Interviewer: The target is the stress-response A/B barrel domain-containing protein from Vibrio ishigakensis.

Target sequence: MTIQHYVLFKLNDSVPSDEVARGMLPFVAKLSGIPGVLSATFSQNGFQRDGNFDLMLQVSLQDKSALETYIAHPIHKRFSAQIQPFIETKVKFDRVMG

Starting antibody Fv, numbered sequentially along each chain: VH: EVQLEQSGAELMKPGASVKISCKATGYTFTNGLNEWIKQRPGHSLEWIGEILMEDGDAYYNEKVKGKVTFTADASSNTAYMQLSSLTSEDSAVYYCARKLLFILYWGQGTTLTVSS VL: DIELTQSPATLSVTPGDSVSLSCRASQSVEEFLHWYQQKSHESPRLLIKYADTLDSGIPSRFSGSGSGTDFTLSINSVETEDFGVYFCQQIKSMPATFGGGTKLDIK

Backbone model:
Amino acid sequence: MTIQHYVLFKLNDSVPSDEVARGMLPFVAKLSGIPGVLSATFSQNGFQRDGNFDLMLQVSLQDKSALETYIAHPIHKRFSAQIQPFIETKVKFDRVMG
Amino acid sequence: EVQLEQSGAELMKPGASVKISCKATGYTFTNGLNEWIKQRPGHSLEWIGEILMEDGDAYYNEKVKGKVTFTADASSNTAYMQLSSLTSEDSAVYYCARKLLFILYWGQGTTLTVSS
Amino acid sequence: DIELTQSPATLSVTPGDSVSLSCRASQSVEEFLHWYQQKSHESPRLLIKYADTLDSGIPSRFSGSGSGTDFTLSINSVETEDFGVYFCQQIKSMPATFGGGTKLDIK
Repeated sequence: MTIQHYVLFKLNDSVPSDEVARGMLPFVAKLSGIPGVLSATFSQNGFQRDGNFDLMLQVSLQDKSALETYIAHPIHKRFSAQIQPFIETKVKFDRVMG
Repeated sequence: EVQLEQSGAELMKPGASVKISCKATGYTFTNGLNEWIKQRPGHSLEWIGEILMEDGDAYYNEKVKGKVTFTADASSNTAYMQLSSLTSEDSAVYYCARKLLFILYWGQGTTLTVSS
Repeated sequence: DIELTQSPATLSVTPGDSVSLSCRASQSVEEFLHWYQQKSHESPRLLIKYADTLDSGIPSRFSGSGSGTDFTLSINSVETEDFGVYFCQQIKSMPATFGGGTKLDIK
């Protein structure tokens, strides 16, 4: 059972969101190298609408064990450490795929 | 303003060990990446590796495996690099740098001289 | 490791000249390439990030271009404070390798 792991980020005002997105690209590119990661996509919000967040990370994972490996992995820790100072709020959603 | 202050120059003999420090001041982030870069006289910059300040997770360039050890004290915002079994090939200026996205803050460098 | 080859190794110019410095990667690094300036006895200074974006406070006479494997740093009308060594760095793959440098000398 594959897992779709979503993280949406609402950023603070310290750096424009397009600059954060660009600066995170090298860290995102390495996420697909983590064992059990099938794909990783990092997206900017497309529209100015009330309630929308700024950035989204979508990671497809082979199974729940792969999710546990991903969370603890040094590559994921580096991604997290780099974006953390810019986060106002983040929310997560895990979808189990049949 | 972010500033990185490195420990002073070292004169060492072959076979010894040395520990270089890098303290960051002027910002509140404790979970950044601290990078180490080597520059031998007349040579280019060589990336040695990095450490996450928050939990001490280190990644080393394969070329320096067994030569260097990184540690971090997040409470004092100080990173350390220890070089062991020194040889003349270790004589260089060593820079620390702190990376936040694509912004890189550099220390002033620490000159290490290894001679008999 | 991704190798970066910089050319020329040394470039001698008169202030006011315009110059271009080359950096060539052994495989595609996309746009993940930075340019640094290093003056004698100083730490490197970031000039250009992501191939084409000036870092804050860098004079507009500096510009960067390229993607993939071929990159260029250009200085329009060199000033006396521009003399020094210029390095490219790829940040696509670990280890983050540097080029050998181009020394910009006064003629």

Designer: Every structure and binding change here is a computer model's prediction, not a measurement.

Interviewer: The first round swaps L to D at VH position 100 and L to S at 101. Both leucines touch target F86, and L101 also meets V20, G23 and M24, with a backbone hydrogen bond to Q82.

Designer: It ranks far worse than the start, and the model cannot place it reliably. Small polar side chains probably leave that hydrophobic patch poorly covered.

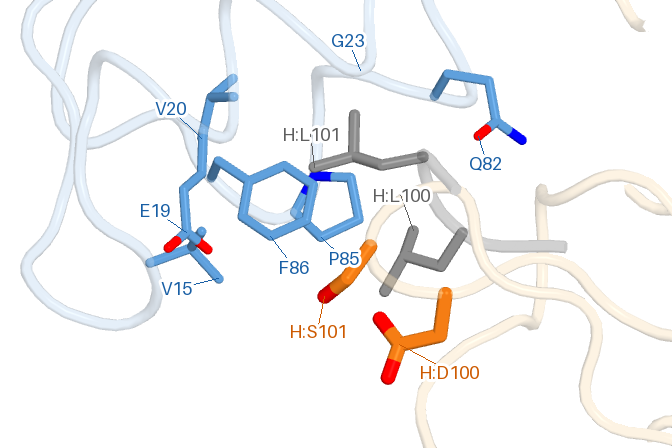
VH L100D and L101S overlaid on the starting pose near target V20, G23 and F86, with old side chains gray, new ones orange and target residues blue. Dashes in these pictures mark polar contacts in a single prediction; a bond that most other predictions lack is treated as absent in the text.

Interviewer: What about F to M at VL position 32 and Y to E at 50? F32 lies against target L25 and P26, and Y50 against R22, G23 and P26.

Designer: That ranks worse. M32 keeps its partners. E50 forms a salt bridge with R22, but VL D52 and T53 lose their bonds to that arginine. A charge seems a poor substitute for a ring here.

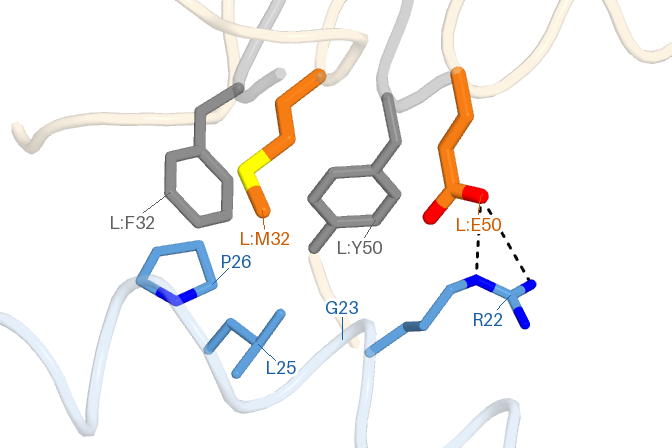
VL F32M and Y50E beside target R22, G23, L25 and P26.

Interviewer: In VH, take E to Y at position 50 and A to S at 58. E50 forms a salt bridge with target R78, which A58 only grazes.

Designer: By the model, binding is much less likely, and no dependable pose emerges. I suspect the lost charge pair, though the swaps aren't separated.

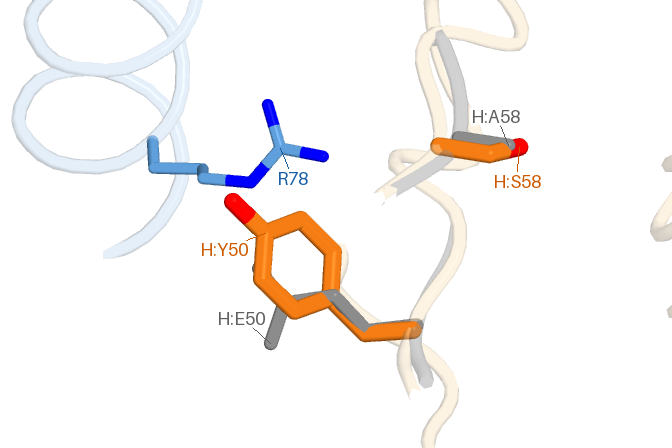
VH E50Y and A58S overlaid on the starting pose beside target R78.

Interviewer: Next are L to R at VH position 33, which touches target F27 and Q82, and Y to S at VL position 50, the ring over R22, G23 and P26.

Designer: The variant ranks far worse, with no trustworthy placement. Arginine may bring unwelcome positive charge near target R78, while serine covers much less surface than tyrosine.

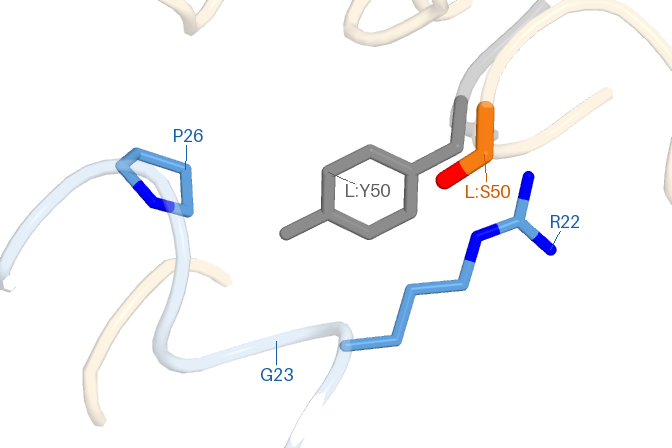
VL Y50S overlaid on the starting pose near target R22, G23 and P26.

Interviewer: And D to E at VL position 52 with T to S at 53? D52 makes a salt bridge to target R22, and T53 a hydrogen bond.

Designer: The ranking hardly moves, so the start remains the current lead. S53 keeps the hydrogen bond, while E52 has no lasting contact. That salt bridge looks dispensable.

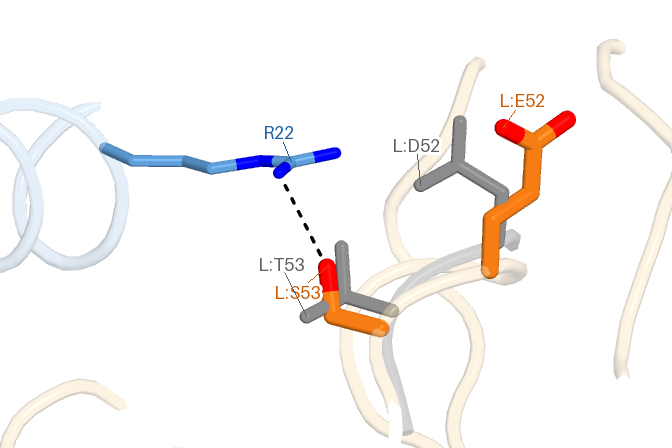
VL D52E and T53S beside target R22.

Interviewer: Consider L to F at VH position 33, against target F27 and Q82, with F to Y at VL position 32, against L25 and P26.

Designer: This pair ranks worse. Its pose is too uncertain for contacts to explain why, though both swaps add bulk.

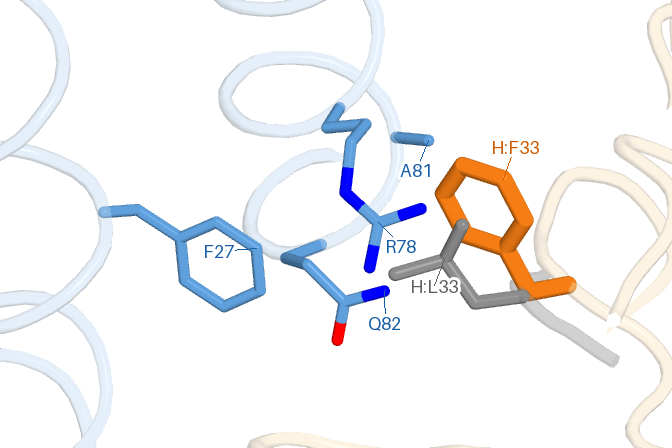
VH L33F with target F27, R78, A81 and Q82.

Interviewer: How about F to L at VH position 102 and K to L at VL position 92? F102 rests on target G23, and K92 brushes K30.

Designer: It ranks better and becomes the current lead. L102 touches G23, P26 and F27, and L92 meets P26, although VH N31 loses its hydrogen bond to Q84. Leucine may fit this helix face more closely, and removing a lysine near K30 may ease repulsion. Either could contribute.

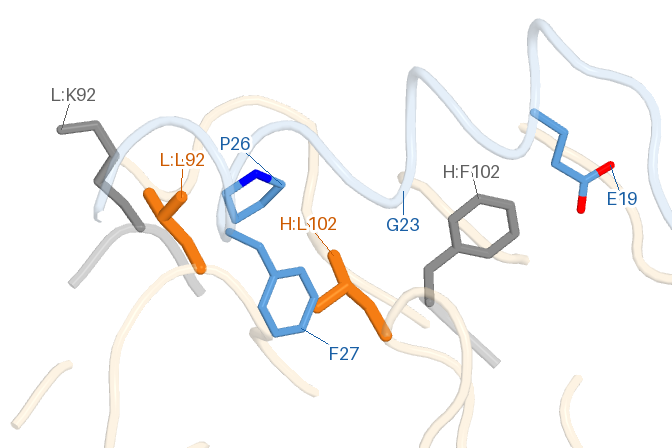
VH F102L and VL K92L near target G23, P26 and F27.

Interviewer: From there, VH takes L to W at position 52, which touches target K77, and L to I at 101, on the patch around M24 and F86.

Designer: The model finds it less likely to bind. I101 preserves leucine's contacts. W52 shifts to F27 and R78, while VH E50 loses its R78 salt bridge and L33 loses R78 and Q82. The large ring plausibly crowds its neighbours.

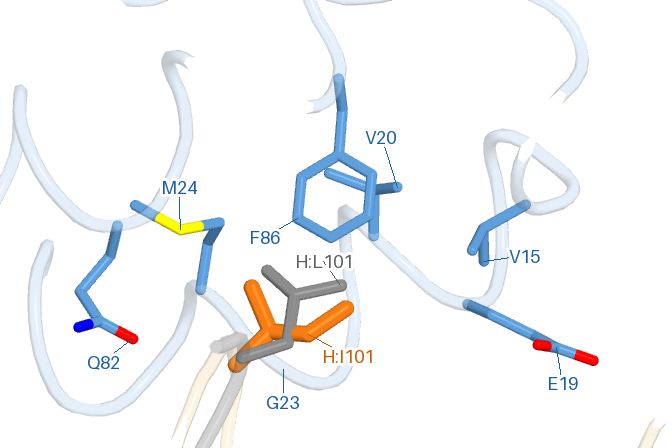
VH L101I among target V20, G23, M24, Q82 and F86.

Interviewer: Also in VH, try L to E at position 33 and L to G at 52. In the current lead, L33 touches target F27, R78 and Q82, and L52 touches K77.

Designer: That ranks worse. E33 gains a salt bridge to R78 and a hydrogen bond to Q82 but leaves F27. G52 makes no stable contact, and VH D55 and D57 lose their salt bridges. The new bonds apparently don't repay those losses.

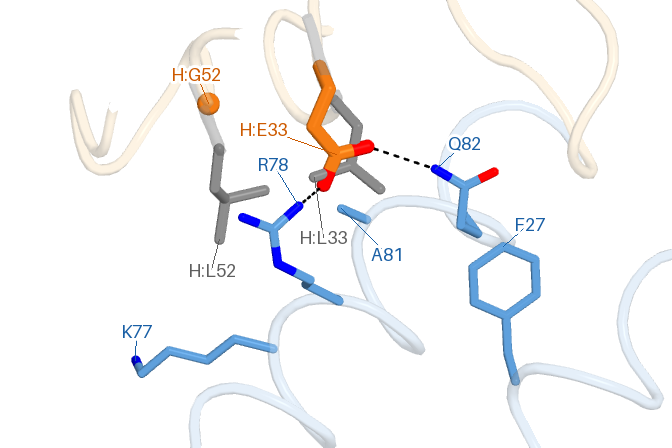
VH L33E and L52G near target F27, K77, R78 and Q82.

Interviewer: What of N to I at VH position 34 and D to S at 57? N34 has no regular target contact. D57 holds target R78 by a salt bridge and a backbone hydrogen bond.

Designer: Predicted binding is more likely, so both carry forward. S57 keeps the backbone bond and replaces the salt bridge with a hydrogen bond, while VH L52 and Y59 settle against R78. Serine may let the loop approach more closely. I34 stays off the target, so any effect is presumably indirect.

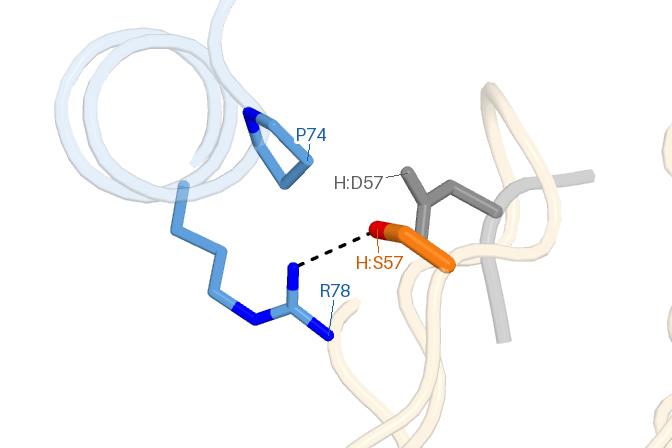
VH D57S beside target P74 and R78.

Interviewer: Now L to I at VH position 33, currently against target R78, and Y to F at VL position 50, against R22 and G23.

Designer: The combination ranks far worse. I33 moves to A81 and Q82, and VH S57 loses its bonds to R78. F50 keeps only R22, and VL K49 loses a salt bridge to E19. Isoleucine branches close to the backbone, which may disturb the arrangement around R78.

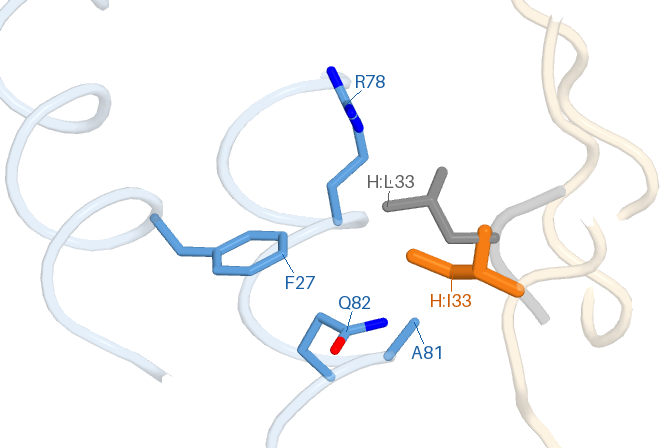
VH L33I with target F27, R78, A81 and Q82.

Interviewer: Suppose we make S to D at VH position 57, giving up the serine bonded to target R78, and M to Q at VL position 94, which has no persistent contact.

Designer: It ranks about level, and neither is kept. D57 restores the salt bridge and touches P74, but VH L52 and Y59 leave R78. Q94 finds no partner. Position 57 seems to accept either residue, so serine alone may not explain the earlier gain.

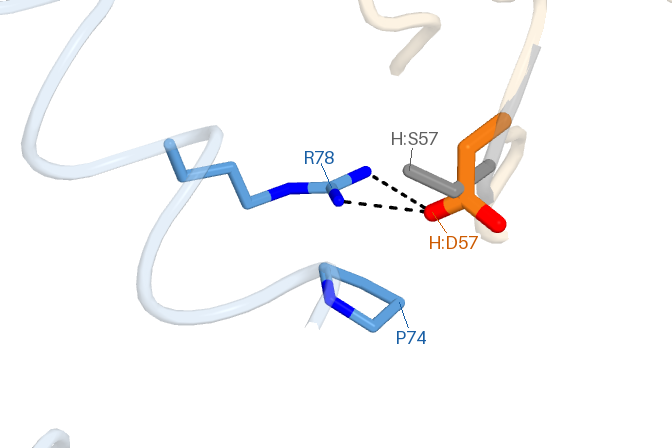
VH S57D beside target P74 and R78.

Interviewer: Then there's T to D at VH position 28, which doesn't engage the target, paired with Y to F at VL position 50, over target R22 and G23.

Designer: This ranks better and is the new current lead. D28 stays unengaged and F50 touches only R22. VL E31 and T53 lose bonds to R22, and K49 to E19, so contacts don't explain the gain. It does point to VH I33 as the trouble in the earlier F50 round.

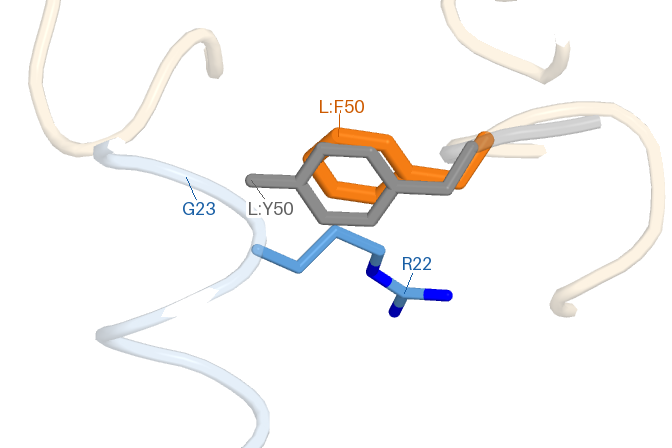
VL Y50F beside target R22 and G23.

Interviewer: In VL, what happens with F to Y at position 50 and I to V at 91? F50 sits on target R22, and I91 skims P26.

Designer: There's no real change in rank, and the current lead stands. Y50 regains G23, the VL E31 and K49 salt bridges return, and V91 still skims P26. Either ring seems acceptable, and those bridges appear to add little.

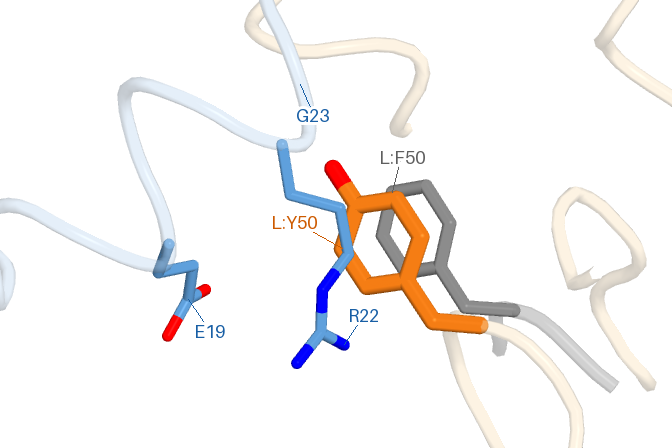
VL F50Y near target E19, R22 and G23.

Interviewer: Take E to D at VH position 50, the salt bridge to target R78, with L to F at VL position 92, now only just reaching P26.

Designer: Binding becomes far less likely, by the model. D50 keeps the bridge, but VH S57 loses a hydrogen bond to R78, and F92 makes scant contact with P26. The shorter acid may misposition R78, or the ring may fit badly.

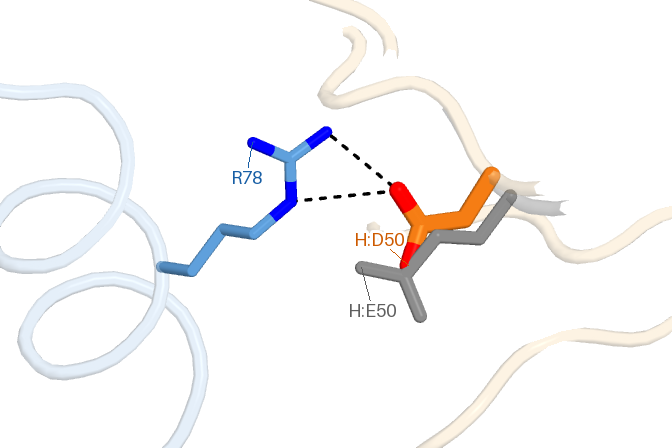
VH E50D beside target R78.

Interviewer: And I to V at VL position 91 with M to T at 94? I91 lightly touches target P26, and M94 lightly touches K30.

Designer: The pair ranks better and joins the current lead. V91 still grazes P26, while T94 hydrogen-bonds to K30. A short hydroxyl side chain suits a lysine partner, making threonine the likelier contributor, though it isn't tested alone.

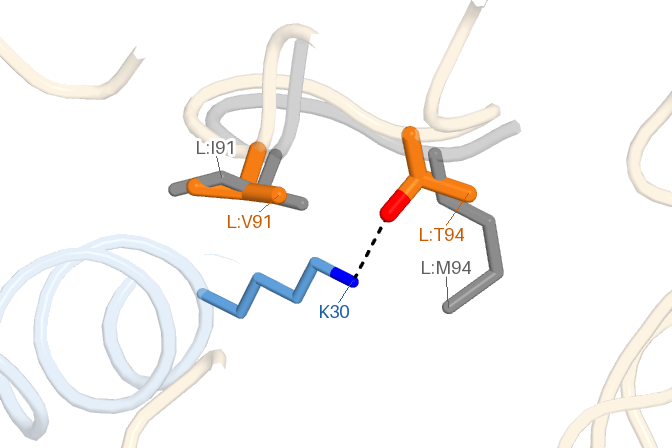
VL I91V and M94T near target K30.

Interviewer: In VH, how do L to F at position 33 and Y to W at 59 fare? Both old residues lie against target R78, and L33 also meets F27.

Designer: They rank far worse. F33 moves to A81 and Q82, W59 hardly reaches R78, and VH L52 leaves K77 and R78. VH K99 ends up near R78, positive beside positive. The larger rings probably disrupt the fit around that arginine.

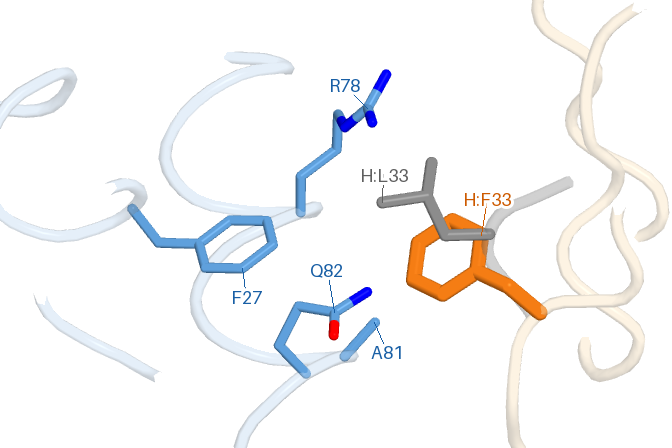
VH L33F with target F27, R78, A81 and Q82.

Interviewer: What about A to T at VH position 58, at the fringe of target R78, and L to I at 102, on G23, P26 and F27?

Designer: The model ranks it far worse. T58 remains marginal, I102 loses G23, and VL E31 and F32 come away from R22. Leucine's shape may matter against that helix, though threonine could also strain its own loop.

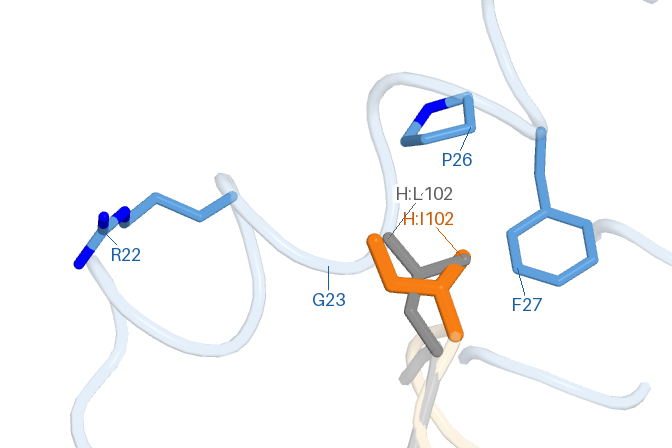
VH L102I near target R22, G23, P26 and F27.

Interviewer: Which design is best overall?

Designer: The lead from round sixteen, which ranks far better than the start and has a confidently predicted interface. It carries VH D28, I34, S57 and L102, with VL F50, V91, L92 and T94.

Its sequence: VH: EVQLEQSGAELMKPGASVKISCKATGYDFTNGLIEWIKQRPGHSLEWIGEILMEDGSAYYNEKVKGKVTFTADASSNTAYMQLSSLTSEDSAVYYCARKLLLILYWGQGTTLTVSS VL: DIELTQSPATLSVTPGDSVSLSCRASQSVEEFLHWYQQKSHESPRLLIKFADTLDSGIPSRFSGSGSGTDFTLSINSVETEDFGVYFCQQVLSTPATFGGGTKLDIK

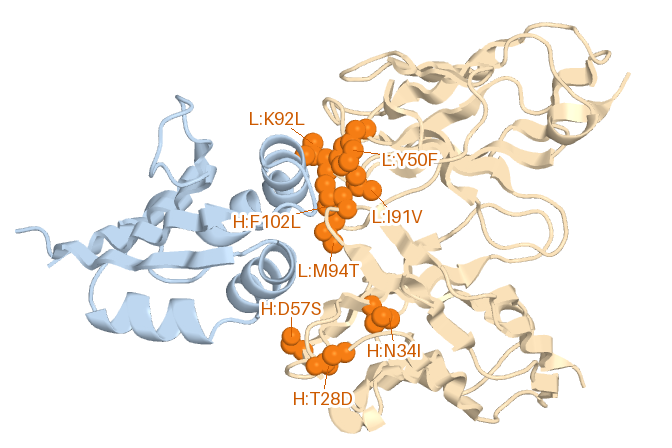
The whole final complex, with the target pale blue, the binder pale orange and side chains changed from the start as orange spheres.

Interviewer: So what does this target want from a binder?

Designer: The predictions favor hydrophobic cover for its helical surface. VH L100 and L101 cover target F86, with L101 also reaching V20, G23 and M24, and VH L102 fits G23, P26 and F27. The rings at VL 32 and 50 lie against R22, with F32 extending to L25 and P26.

They also favor a close fit around target R78: glutamate at VH 50, leucines at 33 and 52, tyrosine at 59, and serine or aspartate at 57. VH D55 pairs with target K77, VH K99 and L101 make backbone hydrogen bonds to Q82, and VL T94 offers a hydroxyl to K30.

Since the swaps come in pairs, individual blame is uncertain. Still, the predictions argue against polar replacements at VH 100 and 101, losing the ring at VL 50, and extra bulk around R78. Every variant replacing VH L33 ranks worse, and added salt bridges don't reliably help. Even leucine to isoleucine, or glutamate to aspartate, deserves caution here.